User: The target is regulatory protein RecX from Arthrobacter.

Target sequence: MTVPGLRPASALSKPTGPPKELPWGAGHDPEGGSETAPARRRKRPESTGAVPPEPEQDRDADPEAVARTIILRQLSAGPRTRHQLATKLKDREIPETAARAVLDRFEELRLINDAEFAELWVRSRAEHRHLGSSTLRRELREKGVADHLIETALEQLTAADEREAARYLVAKKLARVDRASLDRAEKDKHTRRLVAMLVRKGHSPGVAFGIVAEELNREDDSWE

Starting binder: MSDEELIEALSEFSPETLKFRVQFVINRIRIQIYRNPGDSEPFSPESIEYEIKDYLSRLVEVLR

Advisor: Every structure and binding outcome here comes from computation, not from measurement.

User: With the starting binder as the reference, does changing its phenylalanine 13 to methionine and arginine 35 to glycine enhance predicted affinity?

Advisor: No, predicted affinity is diminished. Position 13 lies in a loop and 35 in helix 2. Neither design docks reliably, so contacts cannot explain the loss.

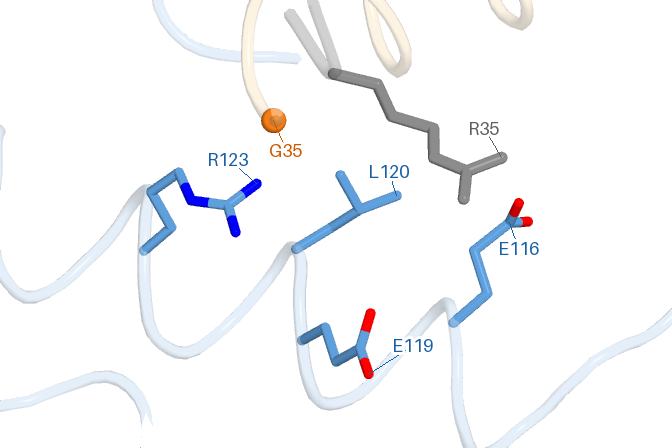
Arginine 35 to glycine, with the old side chain gray, the new residue orange, and target Glu116, Glu119, Leu120 and Arg123 blue. The close-ups each come from a single predicted structure, whose polar contacts are dashed; the description keeps to bonds found in a majority of the models.

User: Does arginine 58 to tyrosine make the association less stable?

Advisor: Yes, the modelled association is less stable. This helix 3 mutant also lacks a dependable placement, leaving the cause unclear.

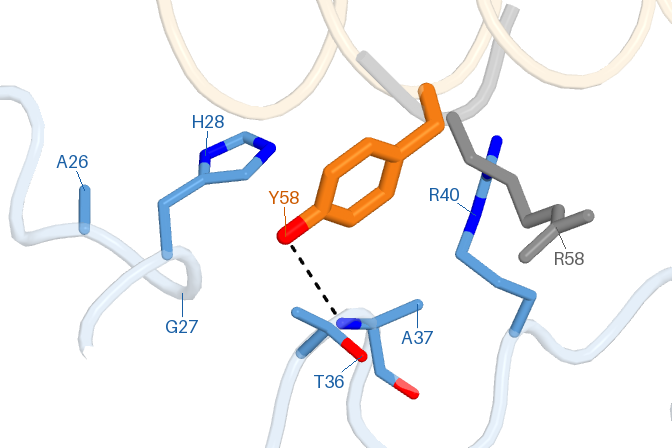
Arginine 58 to tyrosine near target His28, Thr36 and Arg40, with the old binder laid onto the new pose.

User: Comment on whether leucine 59 to phenylalanine favours or disfavours binding.

Advisor: It disfavours predicted binding. The helix 3 side chain grows bulkier, but its contacts are too uncertain to interpret.

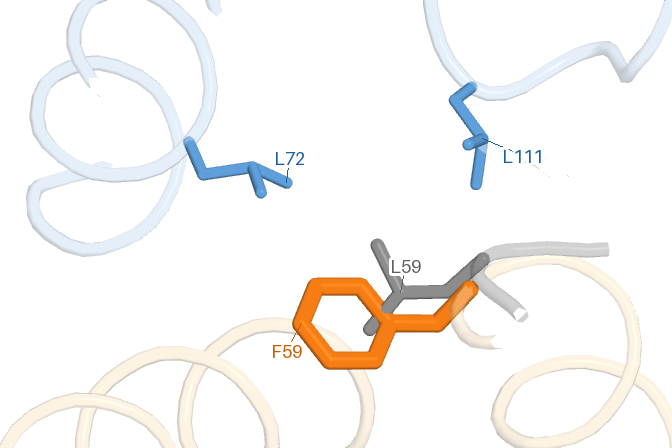
Leucine 59 to phenylalanine, with target Leu72 and Leu111.

User: Does phenylalanine 20 to histidine enhance affinity over the reference?

Advisor: No, predicted affinity is comparable. His20, in helix 2, only grazes target Ser76, and the reference stays.

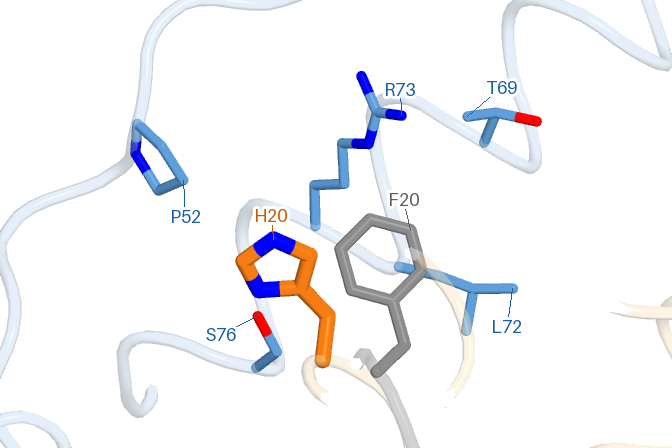
Phenylalanine 20 to histidine, with target Leu72, Arg73 and Ser76.

User: Do phenylalanine 20 to valine and arginine 58 to glutamine together destabilise the association?

Advisor: No, computed stability is about the same. Val20 rests against target Leu72 and Arg73, and Gln58 against target Leu111, but these contacts bring no clear advantage.

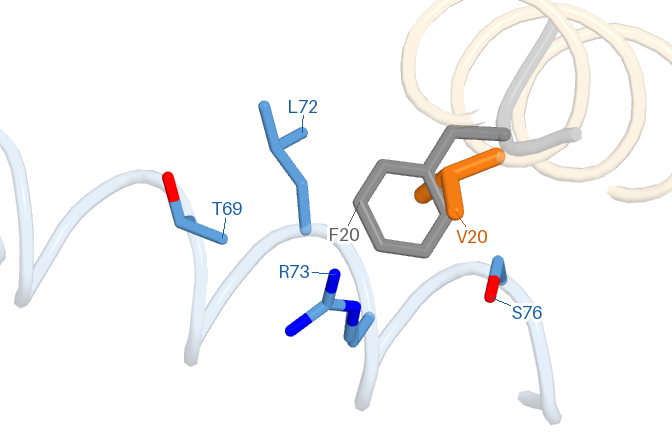
Phenylalanine 20 to valine, with target Leu72, Arg73 and Ser76.

User: Does asparagine 27 to threonine favour or disfavour binding?

Advisor: It is predicted to do neither. The binder's placement is uncertain with either polar residue at this helix 2 position.

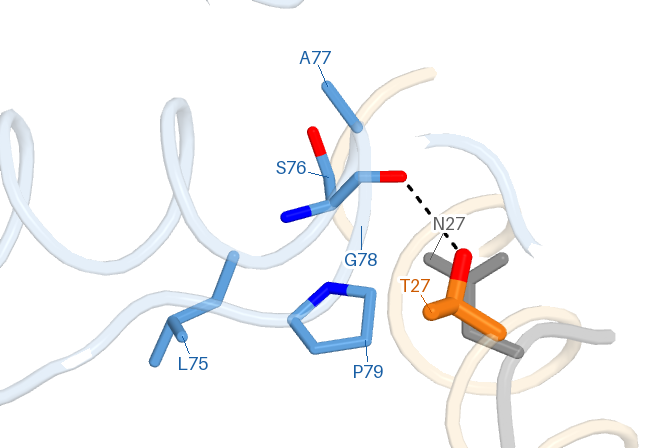
Asparagine 27 to threonine, with target Leu75, Ser76 and Pro79.

User: Does the valine 62 to leucine mutant show enhanced affinity?

Advisor: No, expected affinity is comparable. A larger hydrophobic residue near the end of helix 3 leaves the docking unresolved.

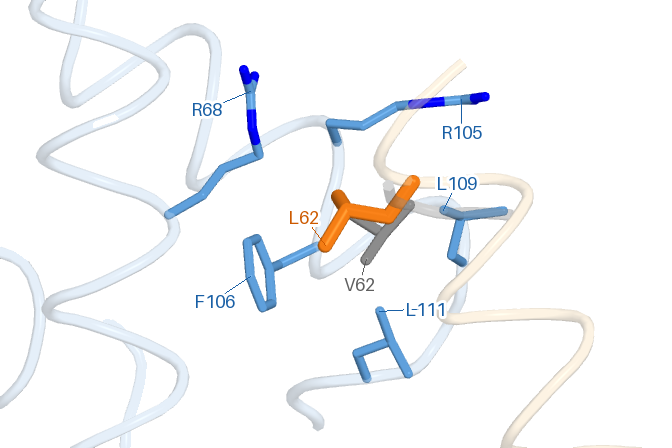
Valine 62 to leucine, with target Phe106, Leu109 and Leu111.

User: Does glutamate 61 to asparagine make the association less stable?

Advisor: Yes, it is predicted to be less stable. Helix 3 loses a negative charge, but there is no trustworthy pose to explain the result. The starting binder remains the reference.

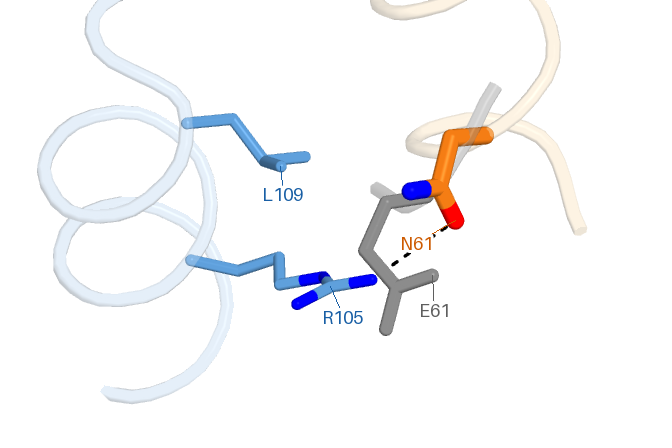
Glutamate 61 to asparagine, with target Arg105 and Leu109.

User: Comment on how glutamate 61 to leucine with valine 62 to alanine affects binding.

Advisor: The pair strongly favours predicted binding, and this mutant becomes the reference. The previously uncertain binder now has a defined position, with Leu61 against target Leu109 and Ala62 against target Phe106. Leucine plausibly suits this hydrophobic patch better than charged glutamate, while small alanine may let the helix approach closely. Neither substitution appears alone, so the credit cannot be divided.

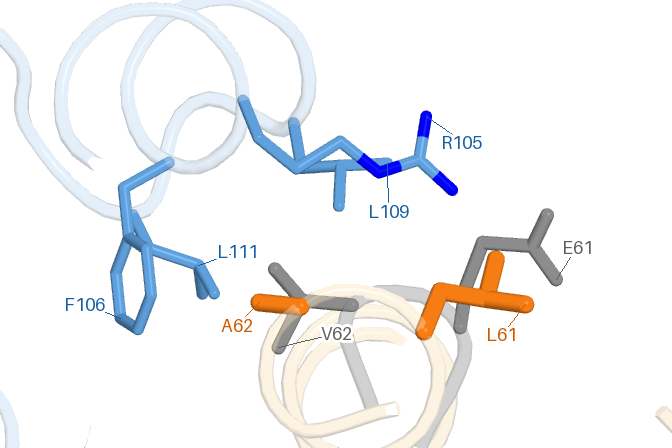
Glutamate 61 to leucine and valine 62 to alanine, with target Arg105, Phe106, Leu109 and Leu111.

User: Does phenylalanine 20 to asparagine enhance affinity over this reference?

Advisor: No, predicted affinity is diminished. Phe20 lies against target Leu72, Arg73 and Ser76, whereas Asn20 keeps only Ser76, hydrogen bonding to its backbone. The binder shifts: its Thr17 reaches target Leu72, and its Arg21 moves from Leu72 to target Leu75, bonding to that backbone. Binder Gln23 and Phe24 lose target Ser76 and Leu75, respectively. The new hydrogen bonds apparently cannot replace the ring's broad packing.

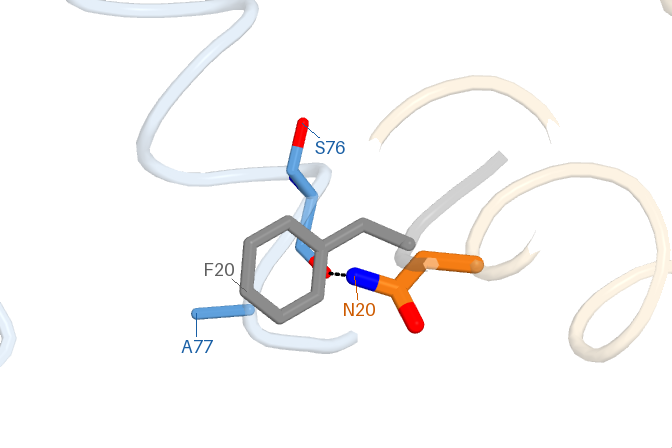
Phenylalanine 20 to asparagine near target Ser76 and Ala77, with the old binder laid onto the new pose.

User: Does glutamine 23 to tyrosine make the association less stable?

Advisor: Yes, the modelled association is far less stable. Gln23, in helix 2, sits against target Ser76, and with tyrosine the binder no longer docks convincingly. The rigid ring may be too large for this spot.

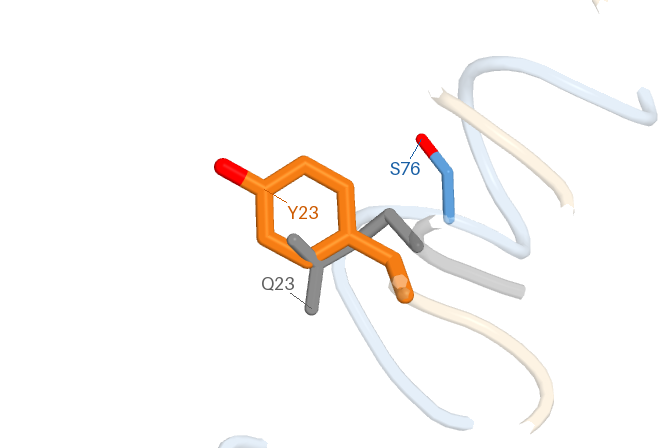
Glutamine 23 to tyrosine near target Ser76, with the mutant laid onto the reference's pose.

User: Do glutamine 23 to isoleucine and arginine 64 to lysine together favour or disfavour binding?

Advisor: They disfavour predicted binding. Ile23 still meets target Ser76, and Lys64, at the binder's tail, brushes target Arg68 as arginine does. However, binder Arg58 loses target Leu109, and the backbone of binder Leu63 loses its hydrogen bond to Arg68. Either substitution could be responsible.

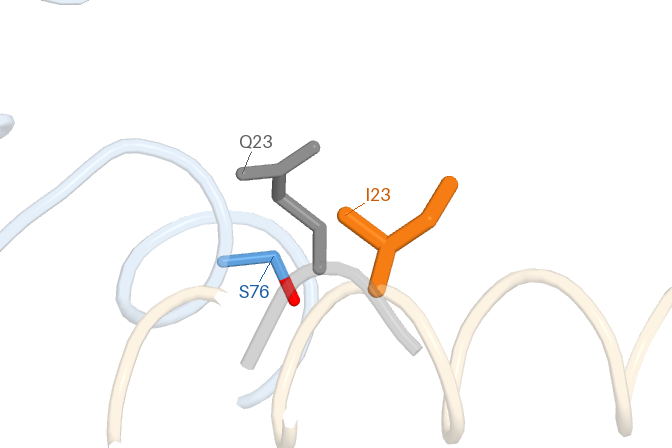
Glutamine 23 to isoleucine, with target Ser76.

User: Does glutamine 23 to leucine enhance affinity?

Advisor: Yes, predicted affinity is enhanced, and this mutant becomes the reference. Leu23 keeps the contact with target Ser76, while binder Tyr34 gains target Leu120 and binder Arg58 loses target Leu109. Leucine may fit because it is less polar than glutamine, smaller than tyrosine and more comfortable in a helix than isoleucine.

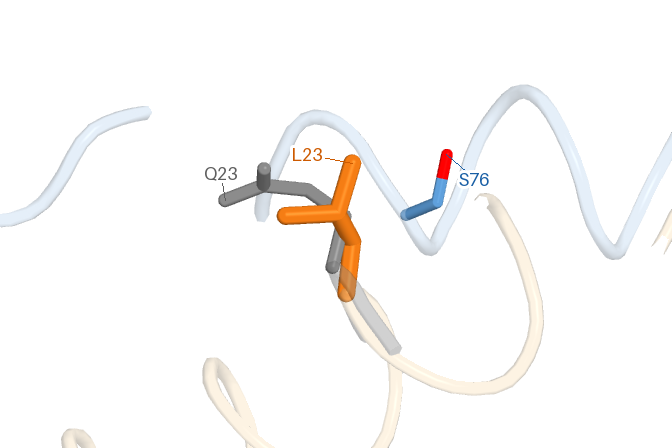
Glutamine 23 to leucine, with target Ser76.

User: Does arginine 28 to glutamine destabilise the association?

Advisor: Yes, computed stability falls sharply. Arg28, in helix 2, forms a salt bridge with target Glu116, while the shorter, neutral Gln28 finds no lasting partner. The pose shifts, with binder Ile31 gaining target Pro79 and binder Leu23 leaving target Ser76. This suggests that the charge pair holds the helix in register.

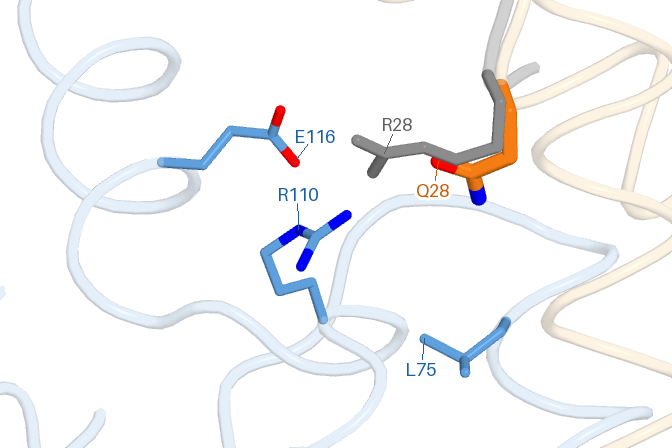
Arginine 28 to glutamine, with target Leu75, Arg110 and Glu116.

User: Comment on whether arginine 21 to methionine favours or disfavours binding.

Advisor: It favours predicted binding and is carried into the reference. Both residues lean on target Leu72 from helix 2, but uncharged methionine is probably the better partner for a leucine. Binder Tyr55 and Leu59 also gain contact with target Leu111, although binder Phe24 loses Leu72.

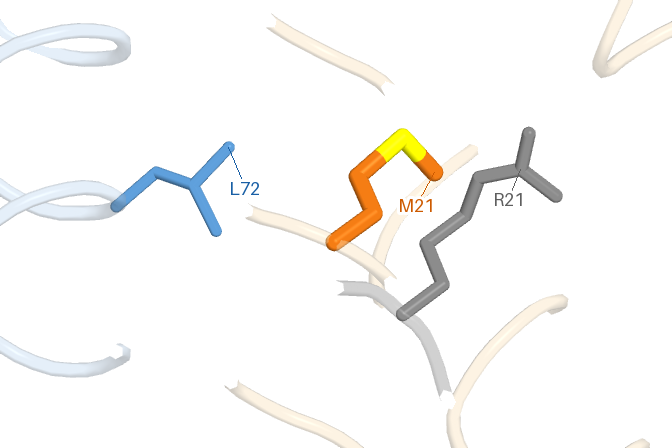
Arginine 21 to methionine, with target Leu72.

User: Does isoleucine 7 to leucine enhance affinity over the reference?

Advisor: No, predicted affinity is comparable, so Ile7 stays. Neither residue consistently reaches the target from helix 1.

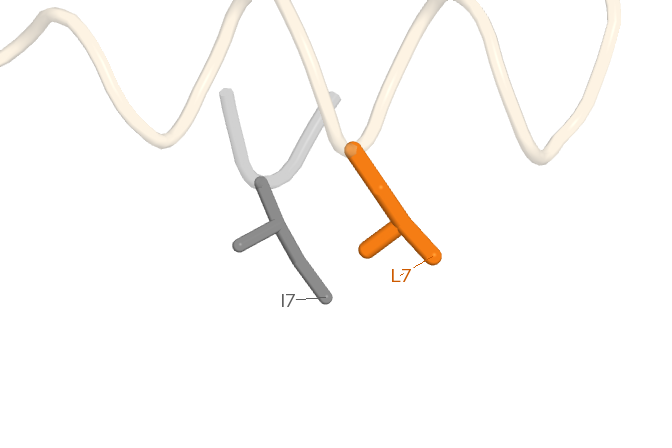
Isoleucine 7 to leucine, with no target residue close enough to draw.

User: Does serine 11 to glycine make the association less stable?

Advisor: No, modelled stability is about the same, and the reference is unchanged. This helix 1 position also makes no persistent target contact, before or after.

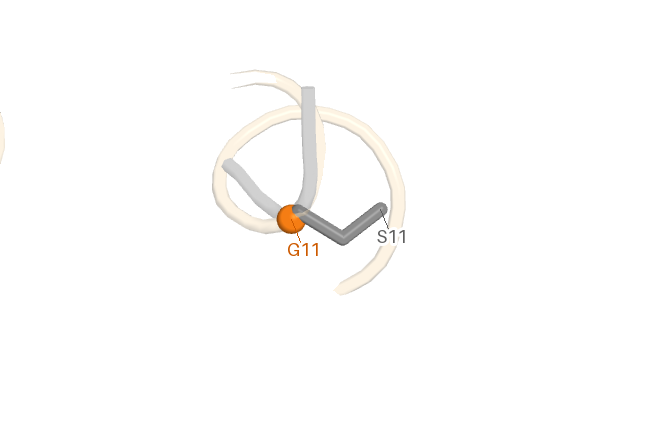
Serine 11 to glycine, with no target residue close enough to draw.

User: Which design is best overall, and what does this target want from a binder?

Advisor: The best carries arginine 21 to methionine, glutamine 23 to leucine, glutamate 61 to leucine and valine 62 to alanine. Its predicted binding is far better than the starting binder's, and its interface is confidently modelled.

Final binder: MSDEELIEALSEFSPETLKFMVLFVINRIRIQIYRNPGDSEPFSPESIEYEIKDYLSRLVLALR

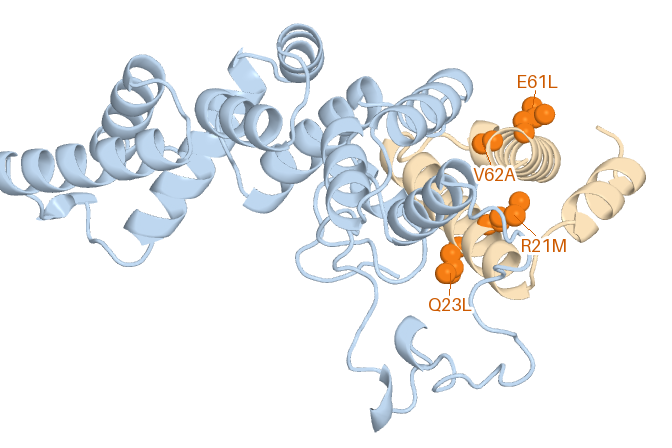
The whole final complex, with the target pale blue, the binder pale orange and side chains that differ from the start as orange spheres.

The predictions favour a hydrophobic face built from two helices. On helix 2, aromatic Phe20 covers target Leu72, Arg73 and Ser76, Met21 meets target Leu72, Leu23 meets target Ser76, and Phe24 spans target Leu75 and Leu111. On helix 3, nonpolar Leu61 and small Ala62 are favoured as a pair against target Leu109 and Phe106. Binder Tyr55, Arg58 and Leu59 gather around target Leu111, and binder Leu63 engages target Arg68 and Leu72.

Complementary charges border this face, and the best supported is binder Arg28 opposite target Glu116. Binder Arg35 also pairs with target Glu116 and Glu119, and binder Glu16 with target Arg73. Binder Asn27 hydrogen bonds to the backbone of target Ser76, and binder Tyr34 to target Glu127 and the Ser124 backbone. These further contacts appear in the model, but no mutant of a reliably docked design tests them.

The predictions argue against a small polar residue such as asparagine at binder position 20, a bulky ring at 23, and loss of the positive charge at 28. The substitutions tried in helix 1, away from the interface, offer no predicted gain.